Designing a minibinder against the flagellar chaperone FliS

The binder covers a mostly helical face of FliS, a flagellar secretion chaperone from Myxococcia. Leucines, isoleucines and aromatic side chains run along this surface, with acidic and basic residues around them. Every structure and outcome described here is computed, and nothing has been measured.

Target sequence: MHNPYQSSRVLTADRGQLLLMLYDGALRFNGQAVDEIGRGQYLKALPYMRRVMAIVQELSAMLDHSRAPEICANLERLYQFVLDRIVAAQTDRSAKPLADVTRILGDLRQTWQEALEKANDKKPMERTG

Starting binder, 90 residues: SEEIERETRELASALINFLRRNGVKVTEEGARALYNAARAFVTAIARLEESEDEEERERNIAEVTEGFKLLLRAFLDAIEASREEEEEEQ

Predicted starting complex, target first:
Amino acid sequence: MHNPYQSSRVLTADRGQLLLMLYDGALRFNGQAVDEIGRGQYLKALPYMRRVMAIVQELSAMLDHSRAPEICANLERLYQFVLDRIVAAQTDRSAKPLADVTRILGDLRQTWQEALEKANDKKPMERTG
Amino acid sequence: SEEIERETRELASALINFLRRNGVKVTEEGARALYNAARAFVTAIARLEESEDEEERERNIAEVTEGFKLLLRAFLDAIEASREEEEEEQ
């Protein structure tokens, strides 16, 4: 799995759809955590926040440092920031840090979606970050 | 800072080299766009990590996500420009 075809498959629809599904799941659980905190039900929000954290860790684990170490390093710093905001929400018992999570994951999701649509509208793209 | 400039050069060079290794003709204009987007993204992440209050954080988050969008756009634009040249030759 170390030839040009493997490089092209990093940008395939399979990998792109998994990425979007992870972002969508994290956004849904994050929204549920915000809703439960807003209802004063902090204990019910905790499992949702843990699910968001697990998904963000999965997004980080999906990064292929062997092919694009520089972009992966920058994305890992951003994902770590997201994890830190979830911890802050837990510490503060507050939905305010989760707004940052929504903003970051939502904007990244939209950017990936636009990139994947552009690639699928024509020949498969050979590289995206 | 020196660290941001180094990280910018590393990111931009890596993207440009990847494109060239895969047969994409990266123009001087395309390379500049990649460099500028890389600088925006790298700089915004560093500022976000150093944010100390909510207003600064919100501003820096917007810069990070815009920087990421610019980076992917510059990358995909370089590929599209190369494809258009190939189609005109065929």
């Amino acid at each position: 799995m170390h030839n040009p075809y493997q490089s092209s498959r990093v940008l395939t629809a399979d990998r792109g759809q998994l990425l979007l599904m992870l972002y969508d799941g994290a956004l849904r659980f994050n929204g549920q955590a915000v809703d439960e905190i807003g209802r004063g039900q902090y204990l019910k929000a905790l499992p949702y926040m843990r699910r968001v954290m697990a998904i963000v860790q999965e997004l980080s684990a999906m990064l292929d440092h062997s092919r694009a170490p520089e972009i992966c390093a920058n994305l890992e710093r951003l994902y770590q920031f997201v994890l830190d905001r979830i911890v802050a929400a837990q510490t503060d018992r507050s939905a305010k840090p989760l707004a940052d999570v929504t903003r970051i994951l939502g904007d990244l999701r939209q950017t990936w979606q636009e990139a994947l649509e552009k690639a699928n509208d024509k020949k498969p793209m050979e590289r995206t970050g | 800072s020196e660290e941001i400039e180094r990280e910018t050069r590393e990111l931009a060079s890596a993207l440009i080299n990847f494109l060239r290794r895969n047969g994409v003709k990266v123009t001087e204009e395309g390379a500049r766009a990649l460099y500028n987007a890389a600088r925006a993204f790298v700089t915004a992440i560093a500022r976000l990590e150093e944010s100390e209050d909510e207003e600064e954080r919100e501003r820096n988050i917007a810069e990070v996500t815009e920087g990421f969008k610019l980076l992917l756009r510059a990358f995909l634009d370089a590929i599209e420009a190369s494809r258009e040249e190939e189609e005109e030759e065929q």

The binder meets this face with three helices. Each candidate mutates the template, meaning the best design so far, and is compared with it. All mutations are in the binder.

1. What do E7K, R57A and F75I do together? Result: computed binding goes down sharply, and the candidate has no reliable docked position. Binder Glu7 forms a salt bridge with target Arg77, which lysine would probably repel. Alanine at 57 gives up a long side chain lying against target Phe81, Arg85 and Asp100. Binder Phe75 has no lasting target contact, though it could matter to the fold.

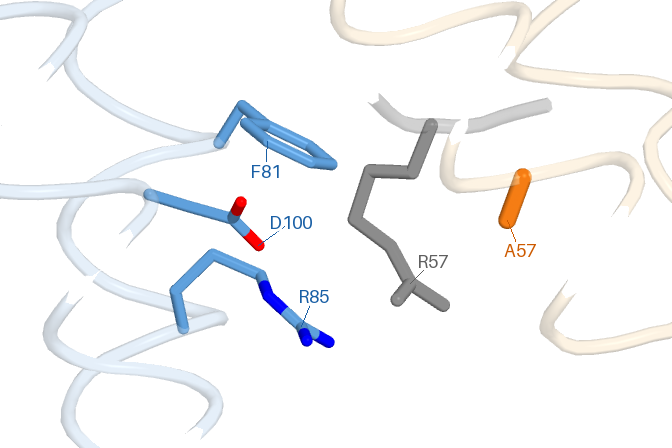
R57A beside target Phe81, Arg85 and Asp100, with the old side chain gray, the new one orange and target residues blue. Throughout, dashed lines are the polar contacts of just the one model drawn; a bond that most other predictions lack is treated as absent in the text.

2. How does the combination E54P, I61V and L76F fare? Result: it is a much poorer predicted binder, with no dependable placement. Binder Ile61 nestles among target Phe81, Asp100, Arg103 and Ile104, and valine may underfill that space. Proline could disturb helix 3, while phenylalanine adds bulk where binder Leu76 meets target Ala115 and Lys118. Any of the three could be responsible.

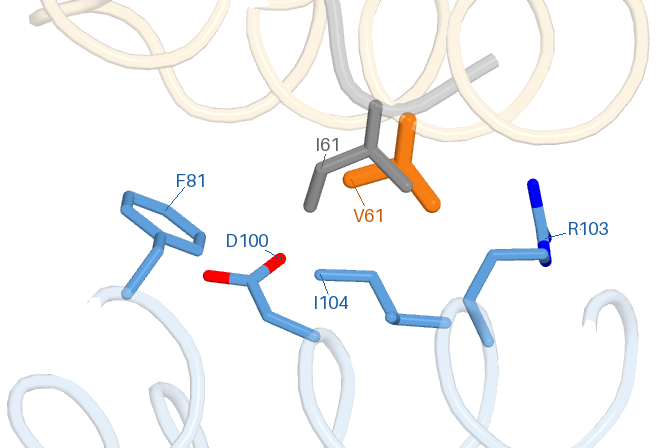
I61V with target Phe81, Asp100, Arg103 and Ile104.

3. What happens with K69R alone? Result: predicted binding is improved, and this becomes the template. Both the old and new side chains on helix 3 rest against target Thr111, so the contacts do not explain the gain. Arginine's broad, positively charged tip may suit the nearby target Asp107 and Glu114.

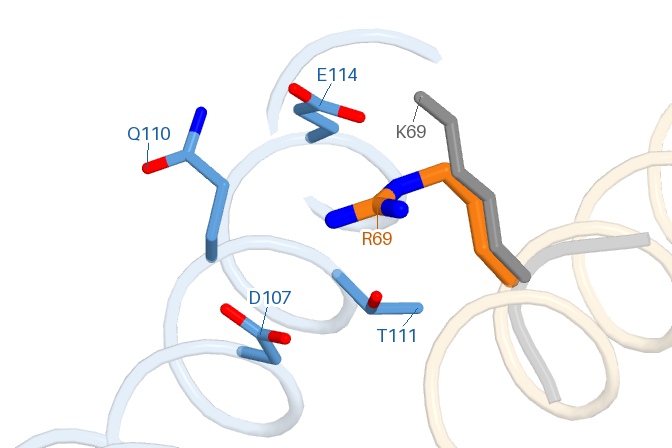
K69R with target Asp107, Gln110, Thr111 and Glu114.

4. And with R69M? Result: the candidate comes out far behind in the prediction and cannot be placed with confidence. Methionine is long enough that it might still lie against target Thr111, but it has no charge and makes hydrogen bonds poorly. Since lysine and arginine both support a bound model, a positive charge probably helps here.

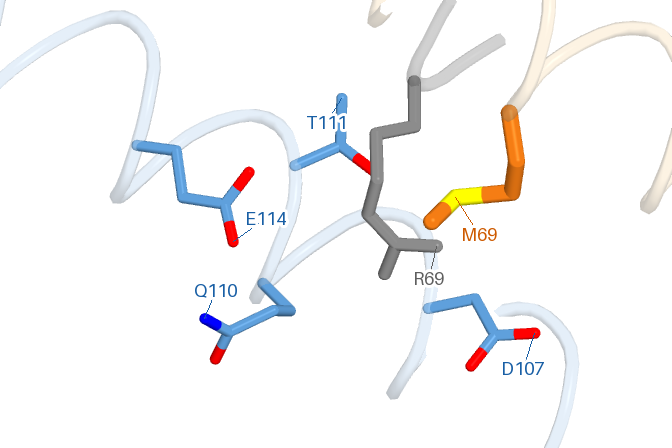
R69M with target Asp107, Gln110, Thr111 and Glu114.

5. What follows from I61F, A62G and L76Q? Result: predicted binding is greatly reduced, and the docking becomes uncertain. A phenylalanine ring may crowd the space binder Ile61 fills beside target Phe81 and Ile104. Glutamine puts a polar group where leucine covers target Ala115 and Lys118. Binder Ala62 only grazes target Arg103, so glycine has little contact to lose.

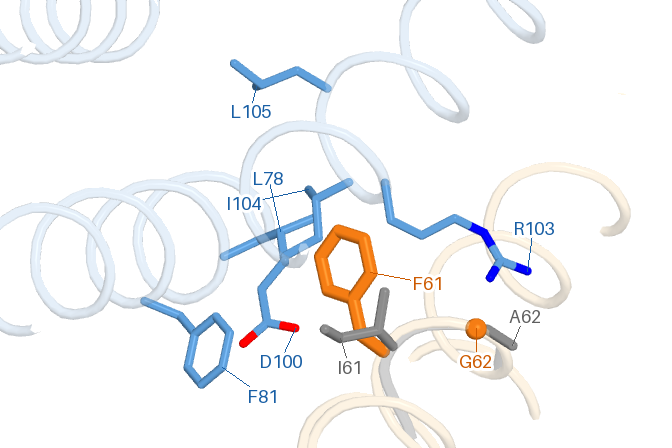
I61F and A62G, overlaid on the template's pose, with target Leu78, Phe81, Asp100, Arg103, Ile104 and Leu105.

6. How do E7D, I45E and L76F compare with the template? Result: computed binding falls a long way, with no trustworthy bound arrangement. Aspartate keeps the charge at position 7 but may not reach target Arg77. On helix 2, glutamate replaces an isoleucine pressed against target Asn74 and Arg77, possibly burying a charge. L76F again comes with other mutations, so its own effect is unknown.

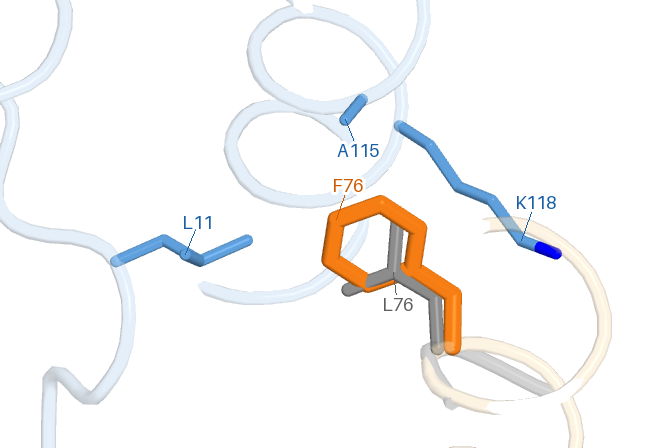
L76F, overlaid on the template's pose, with the target's Leu11, Ala115 and Lys118.

7. What about I45L, A62G and R73F? Result: this is a better predicted binder, and all three mutations enter the template. Binder Leu45 keeps target Asn74 and Arg77 and also reaches Leu78. Where binder Arg73 only brushed target Lys118, a like charge, Phe73 lies across Glu114, Ala115 and Lys118. Binder Gly62 stays marginal, and Leu72 loses touch with target Thr111. The added nonpolar contact at 45 and 73 plausibly drives the gain, though neither is tested alone.

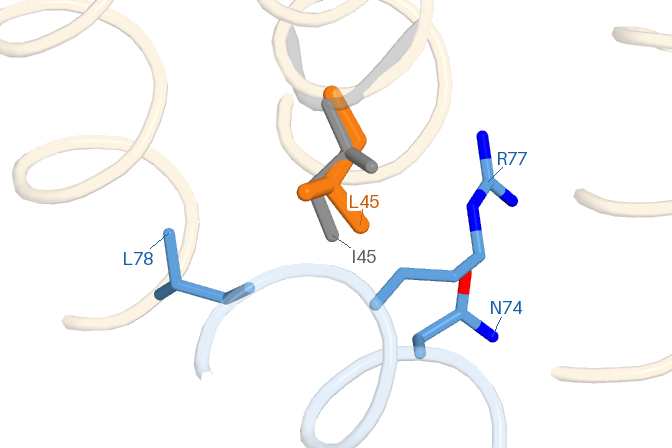
I45L with target Asn74, Arg77 and Leu78.

8. Where do F18Y, E49T and E58V lead? Result: the candidate finishes well behind in the prediction. Threonine at 49, short and neutral, loses the salt bridge that glutamate makes with target Arg77. Binder Tyr18 gives up phenylalanine's faint contact with target Arg67, and position 58 skims target Arg103 as before. The missing salt bridge is the likeliest cause.

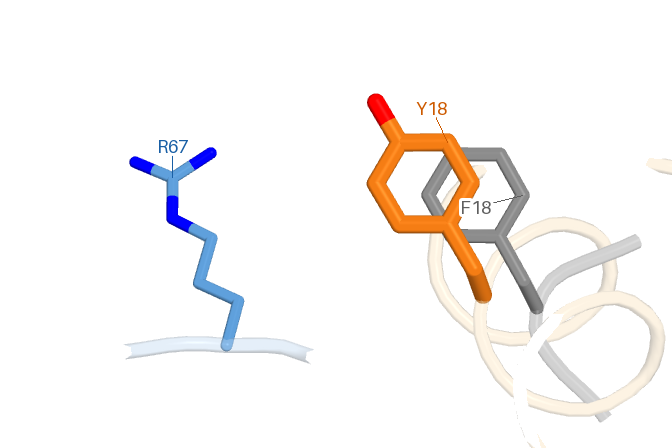
F18Y with target Arg67.

9. Does A46T make a difference? Result: predicted binding is essentially unchanged, and the template keeps alanine. Binder Thr46 makes a hydrogen bond to target Arg77, which alanine hardly reaches, and binder Arg21 gains one to the backbone of target Arg67. Such bonds may merely replace bonds to water.

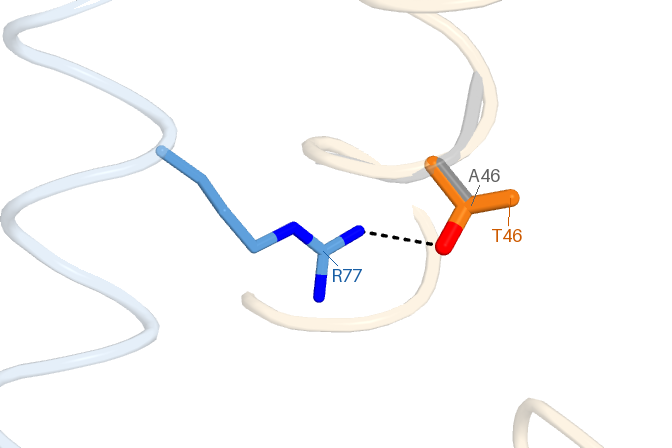
A46T with target Arg77.

10. What is the effect of L48I, E49M and F73V? Result: computed binding goes down steeply. Binder Ile48 still meets target Phe81, and Met49 now leans on that ring too, but the salt bridge to target Arg77 is gone. Valine at 73 no longer covers target Glu114, Ala115 and Lys118. Binder Leu72 regains target Thr111, while binder Arg69 loses a salt bridge it makes to target Glu114 in this template. The lost charge pairs and ring contact probably outweigh the additions.

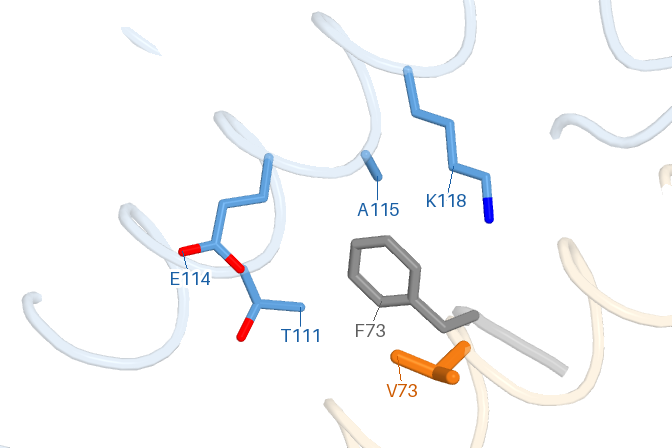
F73V with target Thr111, Glu114, Ala115 and Lys118.

11. How does a candidate with L45I, L48E and E80D do? Result: it is a far poorer predicted binder, without a credible docked model. Glutamate at 48 would put a charge against target Phe81 in place of leucine, which seems the most costly change. Isoleucine at 45 restores a residue that earlier fell short of target Leu78. Aspartate may be too short for the salt bridge between binder Glu80 and target Lys122.

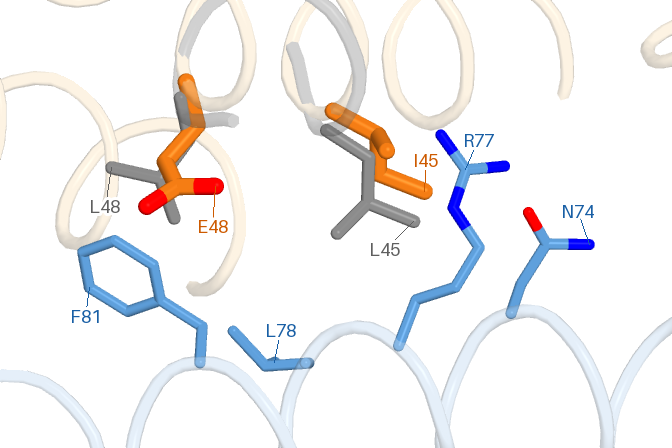
L45I and L48E, overlaid on the template's pose, with target Asn74, Arg77, Leu78 and Phe81.

12. What comes of E7K, L11F and L48D? Result: predicted binding is heavily reduced, and no placement is convincing. Lysine again reverses the charge facing target Arg77, and aspartate sets an acid beside target Phe81. Phenylalanine may also be too large where binder Leu11 fits against target Glu70 and Ile71. Their separate costs cannot be told apart.

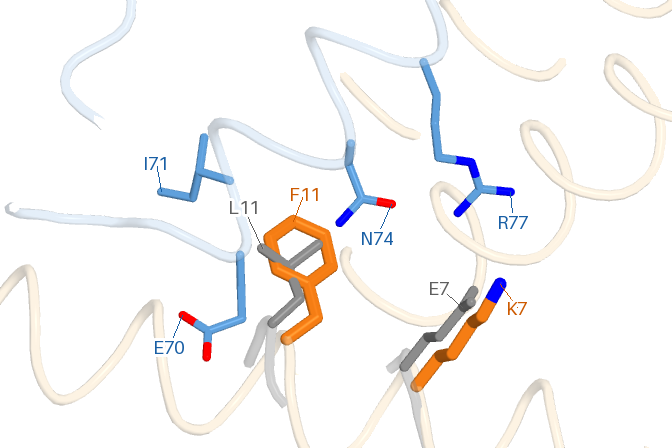
L11F and E7K, overlaid on the template's pose, with target Glu70, Ile71, Asn74 and Arg77.

13. What do L45E, G62Y and E80I bring? Result: computed binding drops markedly, leaving the binder's position unresolved. Glutamate at 45 might seem a partner for target Arg77, but the site also borders the nonpolar target Leu78. Isoleucine at 80 cannot form the salt bridge to target Lys122, and tyrosine adds considerable bulk near target Arg103.

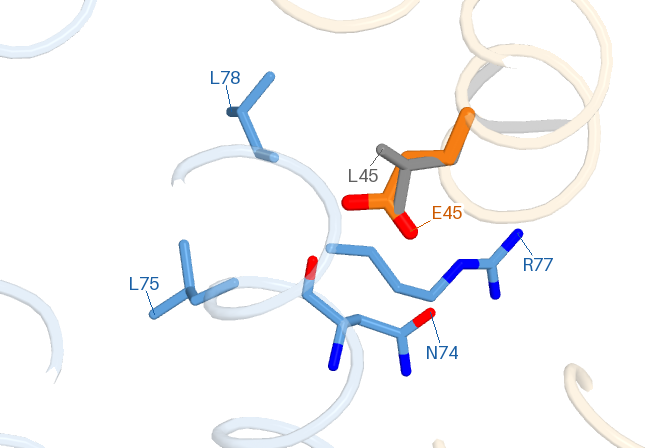
L45E, overlaid on the template's pose, with target Asn74, Leu75, Arg77 and Leu78.

14. How do E10R, A14S and E84R turn out? Result: the candidate comes out ahead in the prediction and becomes the template. On helix 1, binder Glu10 was just within reach of target Glu70, acid beside acid. Arg10 lies along that residue and forms a salt bridge, the most plausible source of the gain. Serine at 14 touches target Glu70 as alanine did, and position 84 makes no lasting contact before or after.

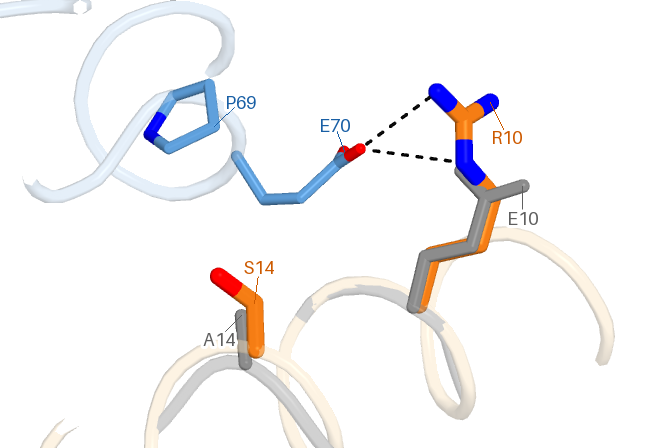
A14S and E10R with target Pro69 and Glu70.

15. What changes with L45W, R69T and R83W? Result: predicted binding is reduced. Binder Trp45 trades target Asn74 for Phe81, Thr69 adds a hydrogen bond to target Thr111 but has no charge, and Trp83 loses a slight contact with target Lys122. The binder shifts, perhaps to accommodate the ring at 45. Helix 1 gains contacts with target Ala68 and Glu70, but binder Glu7 loses its salt bridge to target Arg77, and binder Arg10 and Leu11 stop packing against target Glu70 and Ile71, respectively.

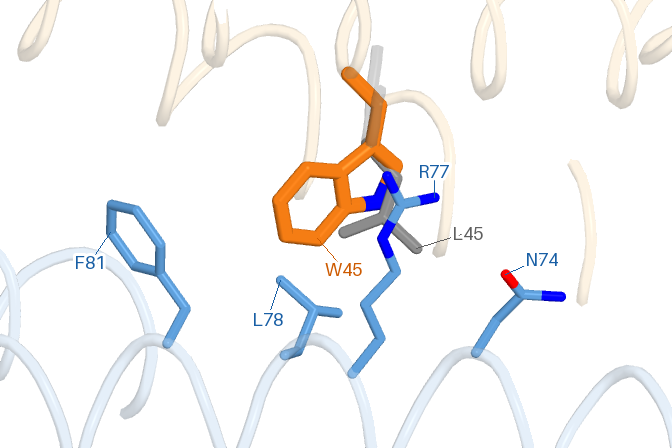
L45W with target Asn74, Arg77, Leu78 and Phe81.

16. What happens with L48A, E49S and E54R? Result: this is a much poorer predicted binder, and its docking is unreliable. Alanine would leave target Phe81 less covered, and serine cannot replace glutamate's salt bridge to target Arg77. Arginine at 54 also brings a positive charge near target Lys96, which the old glutamate only just touches.

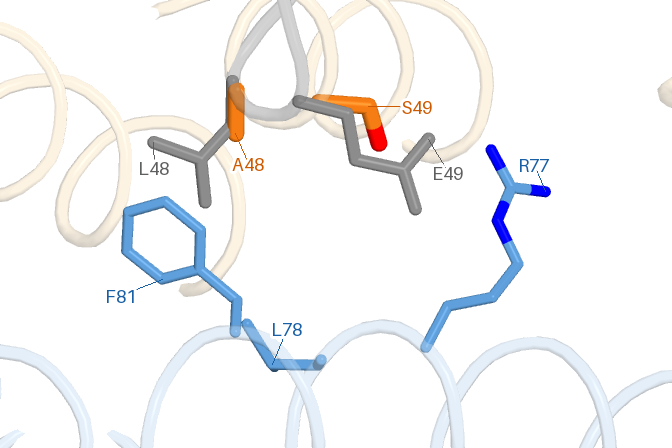
E49S and L48A, overlaid on the template's pose, with target Arg77, Leu78 and Phe81.

17. Does F18M matter on its own? Result: computed binding stays about level, and phenylalanine is kept. Binder Phe18 now rests on target Arg67, whereas methionine settles on target Ala68. Binder Arg21 gains a hydrogen bond to the backbone of target Arg67, and binder Leu76 loses target Lys118. This edge of the interface seems to accept either nonpolar side chain.

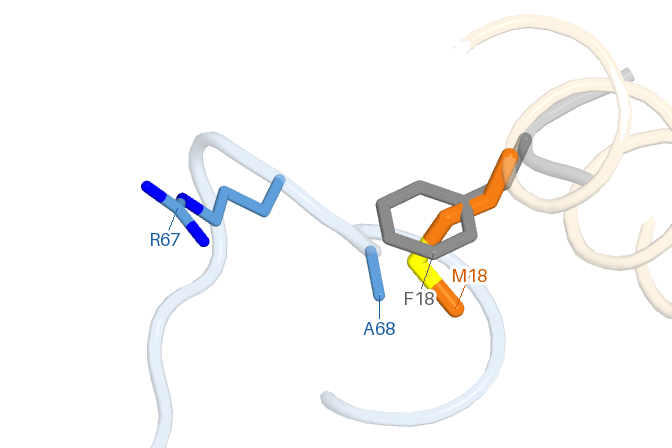
F18M with target Arg67 and Ala68.

18. What does L48W do by itself? Result: predicted binding is sharply reduced. Tryptophan still touches target Phe81, but the binder moves. Its Leu45, Arg57 and Val64 lose target Asn74, Arg85 and Leu78, respectively. The large ring probably wedges the surfaces apart, suggesting that size matters here as well as nonpolar character.

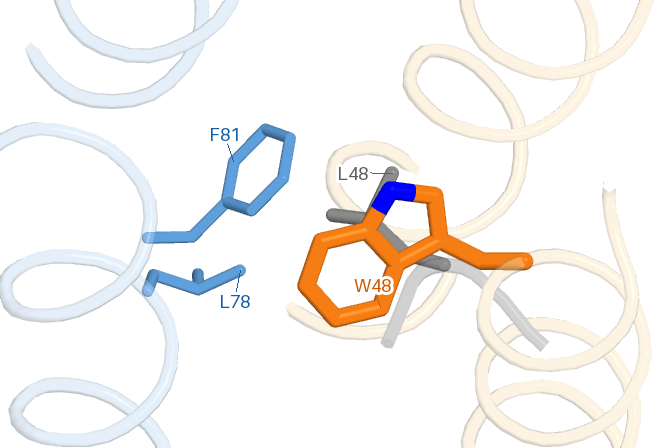
L48W with target Leu78 and Phe81.

The best design is candidate 14, which carries E10R, A14S, I45L, A62G, K69R, R73F and E84R. It is a far better predicted binder than the starting design, and its interface is modelled with confidence.

Final sequence: SEEIERETRRLASSLINFLRRNGVKVTEEGARALYNAARAFVTALARLEESEDEEERERNIGEVTEGFRLLLFAFLDAIEASRREEEEEQ

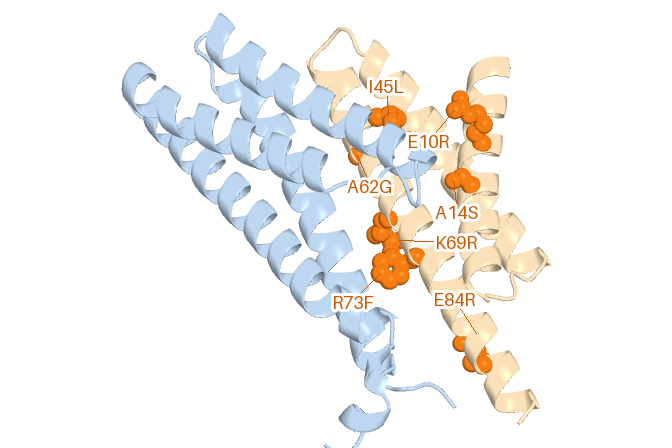
The final complex, with the target pale blue, the binder pale orange and the side chains that differ from the start shown as orange spheres.

So what does FliS want from a binder? The predictions favor a closely fitted nonpolar center: binder Leu45, Leu48, Ile61 and Val64 around target Leu78 and Phe81, with binder Phe68 and Leu72 against target Trp112. Binder Phe73 and Leu76 extend this cover over target Ala115 and Lys118. Some of these positions, including 64, 68 and 72, are never varied, so their role is inferred from contacts alone.

Around that center, the predictions favor complementary charges. Binder Glu7 and Glu49 pair with target Arg77, binder Arg10 with target Glu70, and binder Asp77 and Glu80 with target Lys118 and Lys122. Arginine is the preferred residue at binder position 69, over target Thr111.

The predictions disfavor tryptophan at 48 and methionine at 69, each tested alone. Evidence from combined mutations also argues against acids at 45 or 48, tryptophan at 45, resizing Ile61, shrinking Phe73 and giving up either salt bridge to target Arg77.